# Tracing a minibinder's interface with a folate pathway kinase

The target was 2-amino-4-hydroxy-6-hydroxymethyldihydropteridine diphosphokinase, an enzyme of folate synthesis, from a bacterium of the Terrabacteria group.

Target sequence: MTVAYLSLGANVGDRAGNLAAARRLLAVRGARPLRASSVRETEPFGVTDQPRFLNQVIEVDWTAGPRELLAAAKAVEAAVGRTPTYRWGPREIDVDILLFGDESVADPDLVIPHPGLGEREFVRELLVELRPDLVRT

The starting design was a 75-residue minibinder: DLYEFYDALLAMFAMLEELLAEYPGDEDFQELLEALDKMFEVLDKFAMNGEEIDEEEFREAFEELEEKYNKVINR

Modelled complex:
């Protein structure tokens, strides 16, 4: 069993509702949320004409490997966007793996620790709400 | 206990998601999902943020959830 950290981002539609739906769908798929950061509103990275994001980092418990967690994350992204009667409008959730235990992964489609930790201060700040020990590293 | 209740709600959520995929226009399923969402909003404050549960919010959300659940199972 491995503790992992996921970043959730939503910038269209019912943003808070999309964050909540993602957490529930992740739990259904075996990534049960243990803790959650505060929700942070940010400007879109690199593009100024998109709606603002709501962001949250969650701590999850996971029993398989990081590639299986990636597959679950991708399925949740698709499900939130592909449920018109559940959510009327475009799918609007990003699910990123920030950390997976102490593992490092450097594949073309999966990089852990996530590069966004070095690139985006708010992601690091939200992660530190759950992992204050990381401030000193 | 609240964790067991939360897990039961997740099972209900997964079941409703499947039902709404098969019956996307069903108003009773949609109303039950909305009531379930309200219950999750109350519990998420406690389960992930460590806030105390507002007993009034809990009671109101639970009563609505129970009403919509009974409507579904009694049809």
């Amino acid at each position: 069993m491995t503790v992992a950290y996921l970043s959730l981002g939503a910038n269209v539609g019912d943003r808070a509702g999309n964050l909540a739906a993602a957490r529930r769908l992740l739990a259904v798929r075996g990534a049960r949320p243990l803790r959650a950061s505060s929700v942070r509103e940010t400007e879109p990275f690199g593009v100024t004409d998109q709606p603002r994001f709501l962001n949250q980092v969650i701590e999850v418990d996971w029993t398989a490997g990081p590639r299986e967690l990636l597959a679950a994350a991708k399925a949740v992204e698709a499900a939130v966007g592909r449920t018109p009667t559940y959510r009327w409008g475009p799918r609007e959730i990003d699910v990123d793996i920030l950390l997976f235990g102490d593992e490092s992964v450097a594949d073309p489609d999966l990089v852990i620790p996530h590069p966004g930790l070095g690139e985006r201060e708010f992601v690091r700040e939200l992660l530190v709400e759950l992992r204050p020990d990381l401030v000193r590293t | 206990d609240l964790y067991e209740f939360y897990d039961a709600l997740l099972a209900m959520f997964a079941m409703l998601e499947e039902l709404l995929a098969e019956y996307p226009g069903d108003e009773d399923f949609q109303e039950l999902l909305e009531a379930l969402d309200k219950m999750f909003e109350v519990l998420d404050k406690f389960a992930m943020n460590g806030e105390e549960i507002d007993e009034e919010e809990f009671r109101e959300a639970f009563e609505e959830l129970e009403e919509k659940y009974n409507k579904v199972i009694n049809r």

The site on the target centred on a helix bearing R23 and R24 alongside the nonpolar A21, L25, A27 and V28. A strand from R32 to A36 lay nearby, as did a second helix and the loop after it, which carried R82, Y86, R87, W88 and R91.

At the start, L10, F13 and A14 on the binder's first helix rested against the target's central helix. On the binder's second helix, D37, F40 and E44's predecessor D44 gathered around target R24, while M48 touched target R23 and A36. Every structure and binding outcome described here was a model's prediction, computed rather than measured.

## Trial 1: Position 40

Replacing F with V at binder position 40 made the design less likely to bind, by the model. F40 had lain against target R24, whose long side chain offers an aromatic ring a good resting surface. Valine is short and branched, and probably could not cover that surface. The model found no convincing placement for the variant, and F40 stayed.

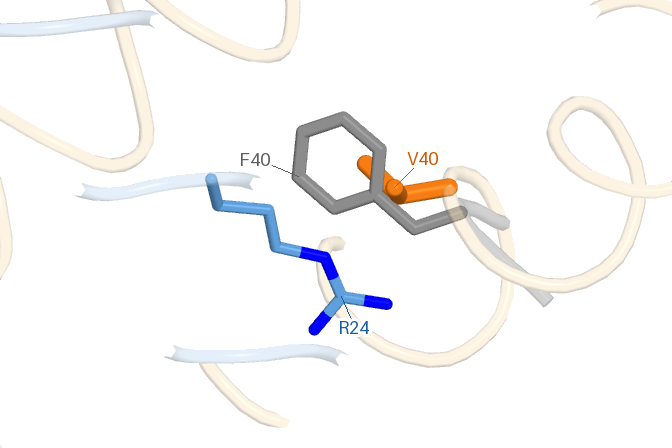
F to V at position 40 near target R24, with the variant laid onto the earlier pose (old side chain gray, new one orange, target residues blue). The close-ups each come from a single predicted structure, whose polar contacts are dashed; only those that persist from model to model count as bonds in the text.

## Trial 2: Position 44

Changing D to E at binder position 44 made binding far more likely, by the model. Both acids formed salt bridges with target R23 and R24, but glutamate is one carbon longer. The binder shifted and made further contacts: its F13 reached target A21, its E17 paired with target R91, and its Q30 met target Y86.

The added reach may have let the binder keep both arginines while settling more fully onto the site. This variant became the best design so far.

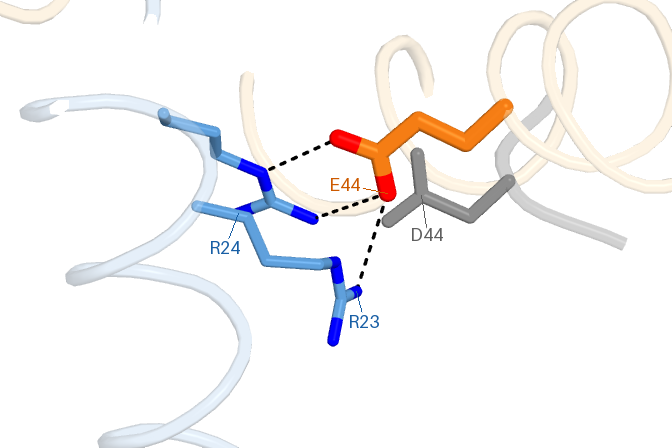
D to E at position 44, shown with target R23 and R24.

## Trial 3: Position 34

With E changed to L at binder position 34, the design was about as likely to bind as the best design so far, by the model. E34, on the second helix, had formed a salt bridge with target R87, and leucine leaned against the same arginine instead. Either the nonpolar contact made up for the lost charge pair or neither mattered much. The replacement was not kept.

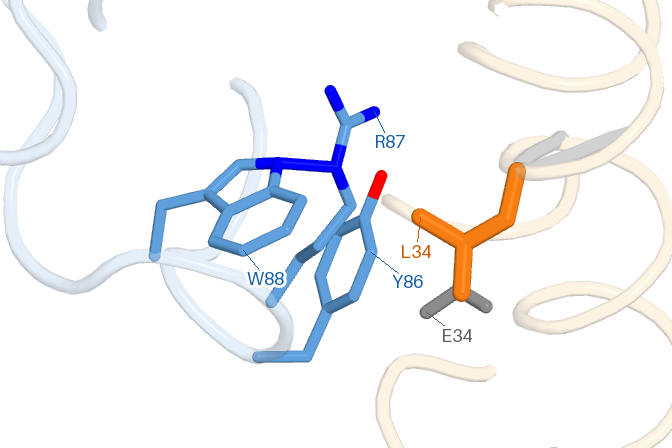
E to L at position 34, beside target Y86, R87 and W88.

## Trial 4: Positions 13 and 30

This trial combined F to V at binder position 13 with Q to N at position 30, and the model judged the pair far less likely to bind. F13 had covered target A21, R24 and L25, while Q30 had touched target Y86. Both replacements shortened a side chain in contact with the target, and no reliable pose emerged. Losing the large ring was a plausible cause, but the two effects could not be separated. Neither replacement was retained.

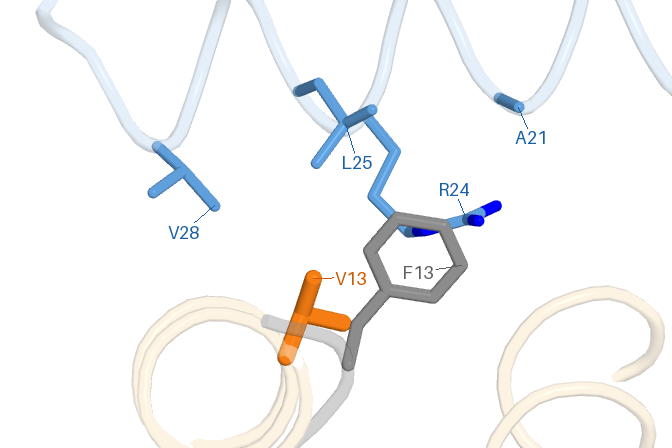
F to V at position 13, with target A21, R24, L25 and V28.

## Trial 5: Position 17

Going from E to D at binder position 17 lowered the predicted likelihood of binding. E17, on the first helix, had paired with target R91. The shorter aspartate paired with target R82 instead, and the bridge between binder E34 and target R87 disappeared. Trial 3 had given up that bridge at no evident cost, so the shorter reach and change of partner at 17 seemed the likelier explanation. The best design so far kept E17.

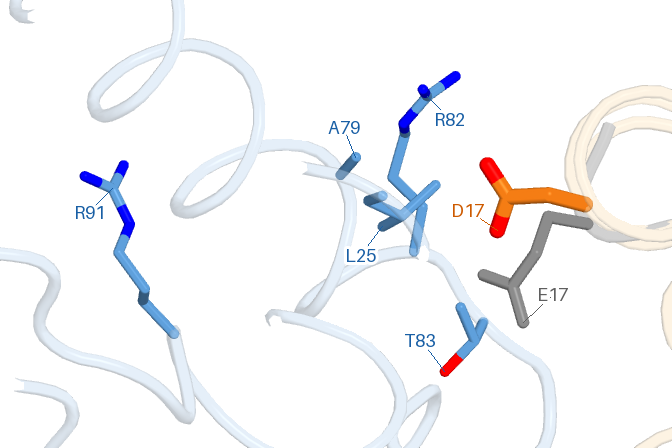
E to D at position 17, among target L25, A79, R82, T83 and R91.

## Trial 6: Positions 13 and 34

The binder received F to L at position 13 and E to L at position 34. By the model, it became far less likely to bind. L13 still touched target R24 and L25, but met V28 in place of A21, and L34 left target R87 to graze T85. The pose moved, separating binder E17 from target R91 and binder Q30 from target Y86.

Since the same replacement at 34 had been neutral alone, suspicion fell on position 13. Leucine apparently could not seat the helix as a broad, flat ring did. Both replacements were dropped.

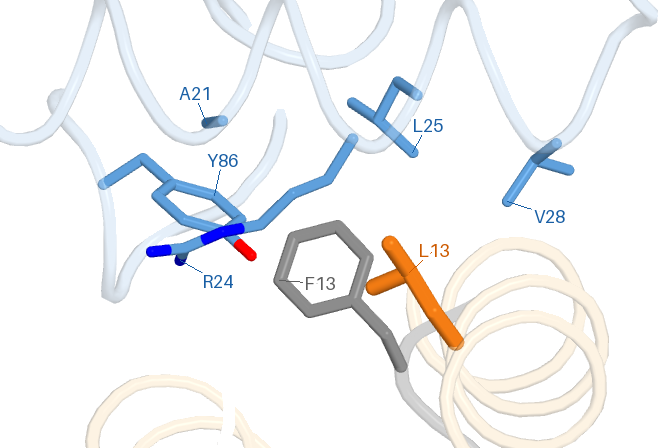
F to L at position 13, with target A21, R24, L25, V28 and Y86.

## Trial 7: Positions 10 and 30

Binder position 10 went from L to W and position 30 from Q to Y, which left binding far less likely in the model's view. L10 had fitted against target R24, A27 and V28, and Q30 against target Y86. The model could not place the variant with confidence. Tryptophan may have been too bulky for leucine's spot, although the tyrosine could also have been responsible. The pair was set aside.

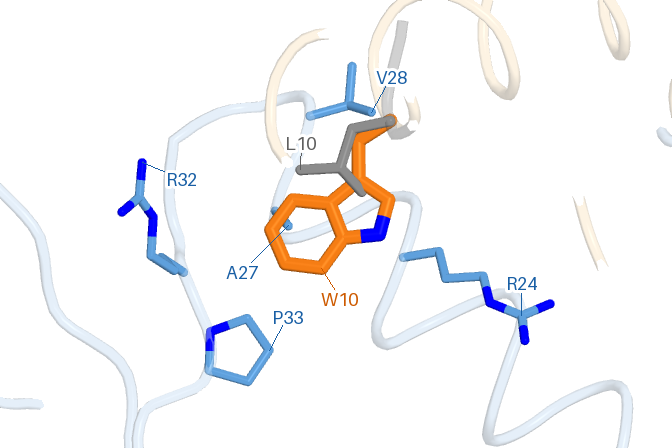
L to W at position 10, near target R24, A27, V28, R32 and P33.

## Trial 8: Positions 6 and 44

Y to K at binder position 6, together with E to A at position 44, gave a design far less likely to bind, by the model. Y6, on the first helix, had rested on target R32, and lysine swapped that ring for a charge of the same sign as the arginine. Alanine at 44 could form neither salt bridge to target R23 and R24. Either change might explain why no dependable pose was found, and neither was carried forward.

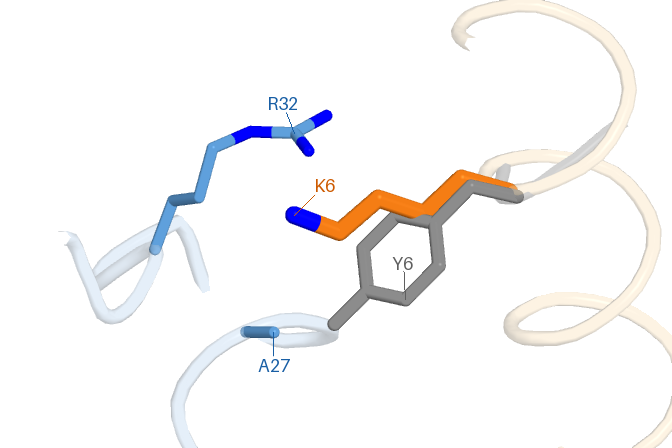
Y to K at position 6 near target A27 and R32, with the variant laid onto the earlier pose.

## Trial 9: Positions 17 and 48

The replacements were E to F at binder position 17 and M to L at position 48. Together they made the design more likely to bind, by the model. Where E17 had formed a salt bridge with target R91, F17 nestled among target A21, L25, V80, T83 and R91. On the second helix, L48 lay against target P33 and R35, whereas methionine had touched R23. Binder E31 also gained a salt bridge with target R87.

The ring appeared to fill a largely nonpolar patch that glutamate had left unused, though its share of the gain was not isolated. Both replacements entered the best design so far.

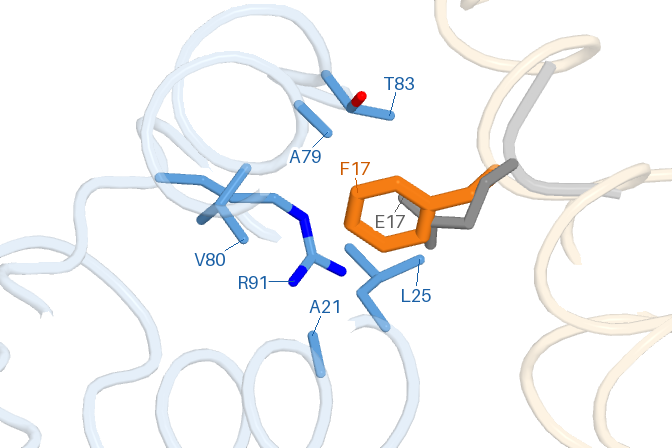
E to F at position 17, among target A21, L25, A79, V80, T83 and R91.

## Trial 10: Position 34

Replacing E with S at binder position 34 left the predicted likelihood of binding essentially unchanged. E34 had paired with target R87 and touched W88, while serine only brushed R87. The bridge from binder E31 to that arginine vanished too. Losing both charge pairs so cheaply suggested that they contributed little, as is common for salt bridges exposed to water. The design kept E34.

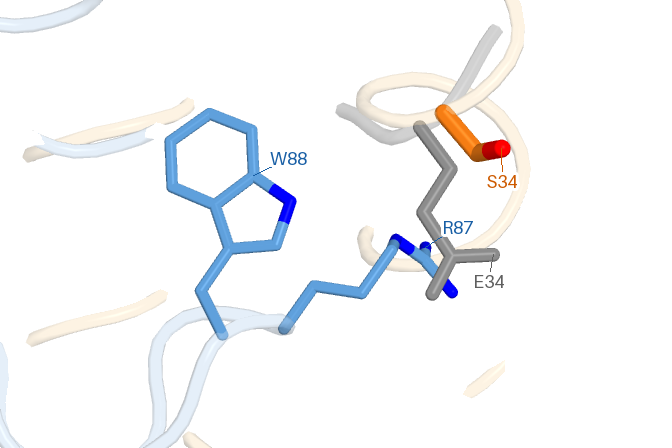
E to S at position 34, beside target R87 and W88.

## Trial 11: Position 40

With F changed to D at binder position 40, the model rated binding far less likely. An acid might seem a natural partner for target R24, on which F40 had rested, yet the variant had no trustworthy pose. Binder D37 and E44 already paired with that arginine, so a third acid may have crowded like charges together. Taken with the valine result, this suggested a need for a large nonpolar surface at 40. F40 remained.

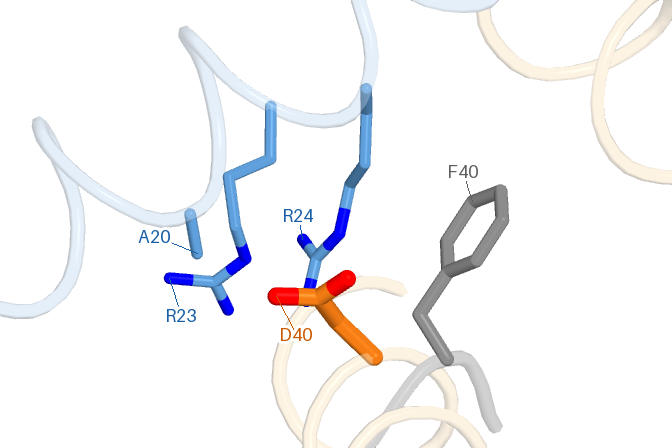
F to D at position 40 near target A20, R23 and R24, with the variant laid onto the earlier pose.

## Trial 12: Positions 10 and 17

L to S at binder position 10 was paired with F to H at position 17, and the result was far less likely to bind, by the model. Serine only skimmed target R24, A27 and V28, where leucine had sat firmly. Histidine touched and hydrogen-bonded to target T83 but lost phenylalanine's other partners. Binder L48 gained a backbone hydrogen bond with target A36, while binder E31 and E34 let go of the target loop.

The new hydrogen bonds apparently did not make up for the nonpolar contact lost at two positions. Neither replacement was adopted.

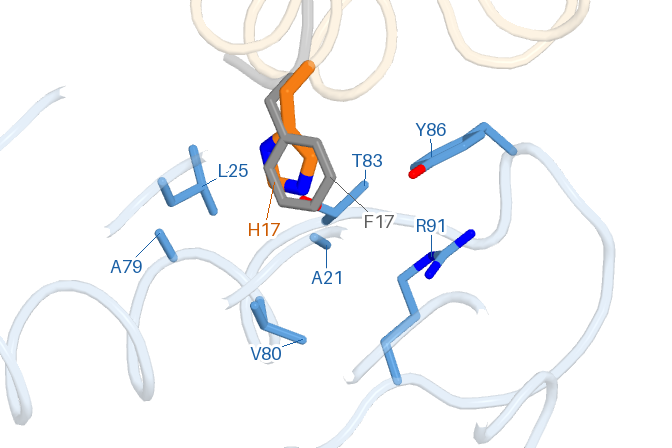
F to H at position 17, with target A21, L25, V80, T83 and R91 among the surrounding residues.

## Trial 13: Position 34

By the model, E to Y at binder position 34 made binding neither more nor less likely. Tyrosine gave up glutamate's contacts with target R87 and W88 and found no lasting partner. Leucine, serine and tyrosine had now all been tolerated here, which suggested that this position bore little of the interface. The best design so far stood.

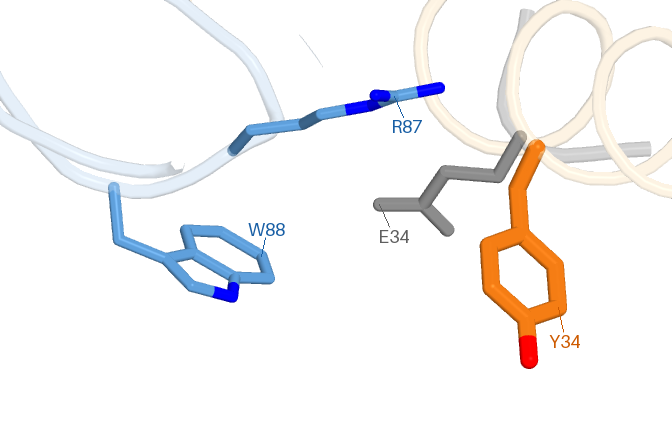
E to Y at position 34, beside target R87 and W88.

## Trial 14: Positions 18 and 34

Changing E to W at binder position 18 and E to F at position 34 made the design less likely to bind, according to the model. E18, on the first helix, had formed a salt bridge with target R82, whereas tryptophan made no persistent contact. F34 lay against target R87 and W88, and both binder salt bridges to R87 were lost. Given the tolerance seen at 34, losing the pairing with R82 was the more plausible cause, though it was not tested alone. Both glutamates stayed.

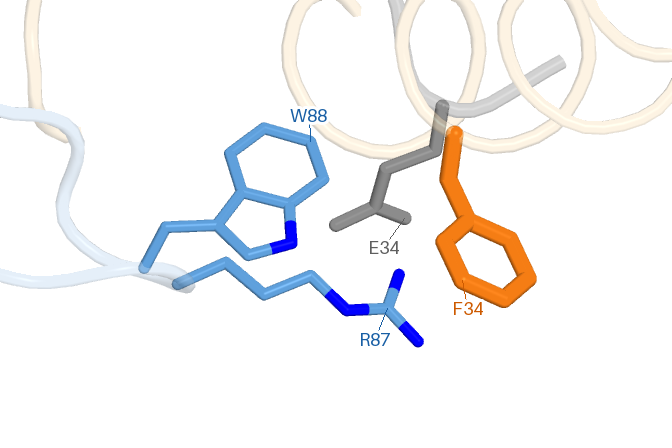
E to F at position 34, beside target R87 and W88.

## Trial 15: Position 20

L to F at binder position 20 reduced the likelihood of binding, by the model. L20, on the first helix, had only lightly touched target T83 and T85. Phenylalanine pressed against target P84 and Y86, while binder E31 and E34 lost their contacts with that loop. Similar losses had been harmless before, so the contacts did not clearly explain the decline. L20 was retained.

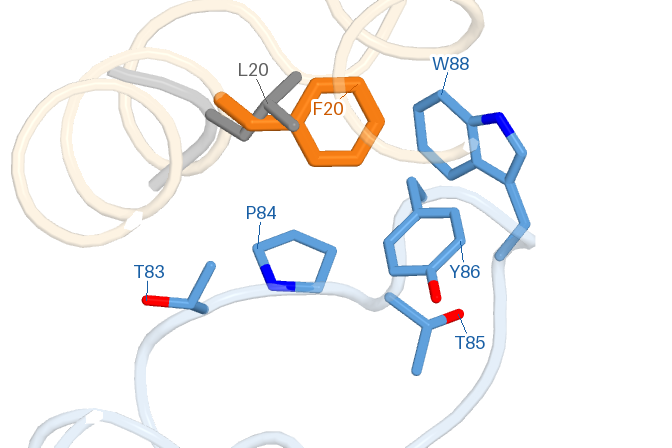
L to F at position 20, next to target T83, P84, T85, Y86 and W88.

## Trial 16: Positions 3 and 13

This trial joined Y to R at binder position 3 with F to Y at position 13, and the model found the design more likely to bind. Y13 kept phenylalanine's contacts with target A21, R24 and L25, consistent with a preference for a ring there. Near the start of the first helix, R3 lay against target R32, which tyrosine had hardly reached.

Arginines can stack despite their like charges, but these contacts did not clearly account for the gain, and neither replacement could be credited alone. Both became part of the best design so far.

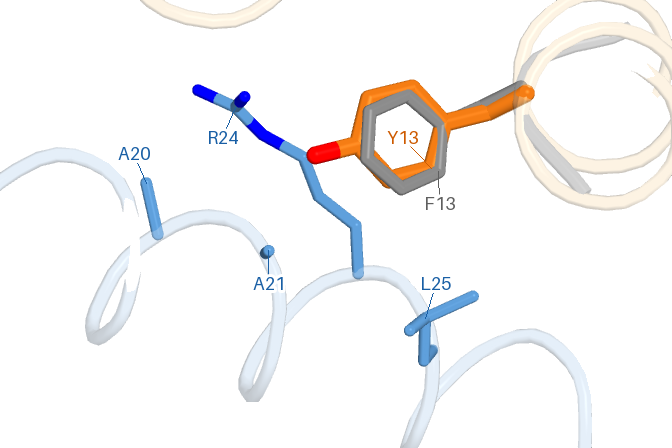
F to Y at position 13, with target A20, A21, R24 and L25.

## Trial 17: Positions 10 and 37

With L to I at binder position 10 and D to N at position 37, the design was about equally likely to bind, by the model. Isoleucine held on to target A27 and V28 but not R24. Asparagine made a hydrogen bond to target R24 where aspartate had made a salt bridge. Binder L48 gained contact with target L34, while binder R3 no longer rested on target R32, and binder Y13 and F17 left target A21.

Keeping similar side-chain sizes may have allowed the interface to absorb these small rearrangements. The replacements were not carried forward.

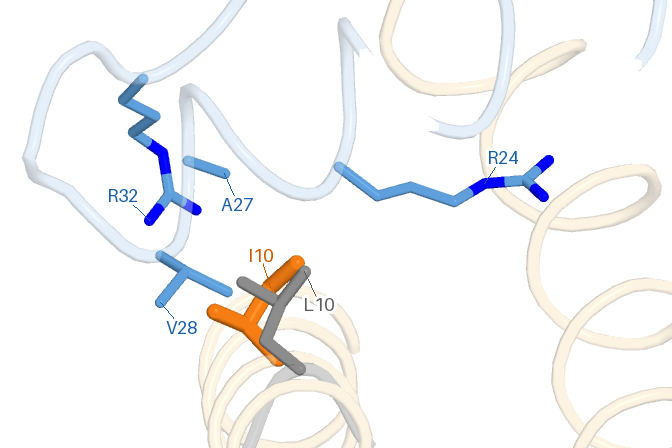
L to I at position 10, with target R24, A27, V28 and R32.

## The final design

The overall best design came from trial 16: DLREFYDALLAMYAMLFELLAEYPGDEDFQELLEALDKMFEVLEKFALNGEEIDEEEFREAFEELEEKYNKVINR

It carried Y to R at position 3, F to Y at 13, E to F at 17, D to E at 44 and M to L at 48. By the model, it was far more likely to bind than the starting design, and its interface was predicted with confidence.

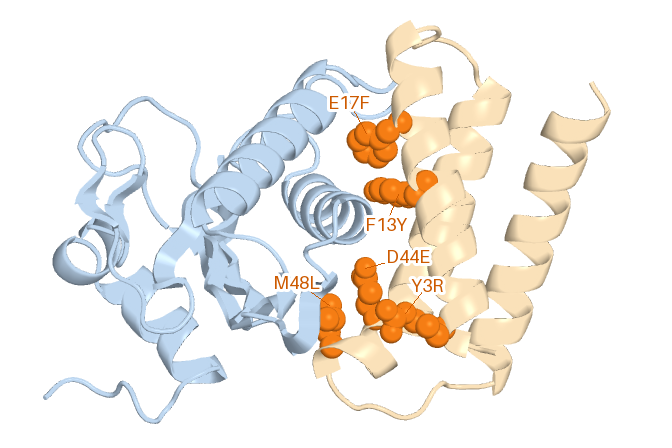
The final complex, with the target pale blue, the binder pale orange and the side chains that differ from the start as orange spheres.

## What this target wants from a binder

The predictions favored a binder that surrounded target R24. Phenylalanine at binder position 40 supplied a broad surface, and glutamate at 44 bridged both R23 and R24, doing far better than aspartate. An acid or its amide at 37 appeared acceptable.

Along the binder's first helix, they favored a medium aliphatic side chain at 10 against target A27 and V28, phenylalanine or tyrosine at 13, and phenylalanine at 17 over target L25 and V80. These preferences rested largely on paired replacements, as did the support for binder E18 opposite target R82, binder R3 and Y6 beside target R32, and binder L48 on the target strand. Position 34 was permissive, and salt bridges to target R87 seemed optional.

The predictions disfavored valine or aspartate at binder position 40, aspartate at 17 and phenylalanine at 20. Less directly, they argued against losing the ring at 13, putting a very large or small polar residue at 10, or removing the acid at 44. On this arginine-rich surface, the model preferred a few well-placed acids around a closely fitted aromatic and aliphatic core.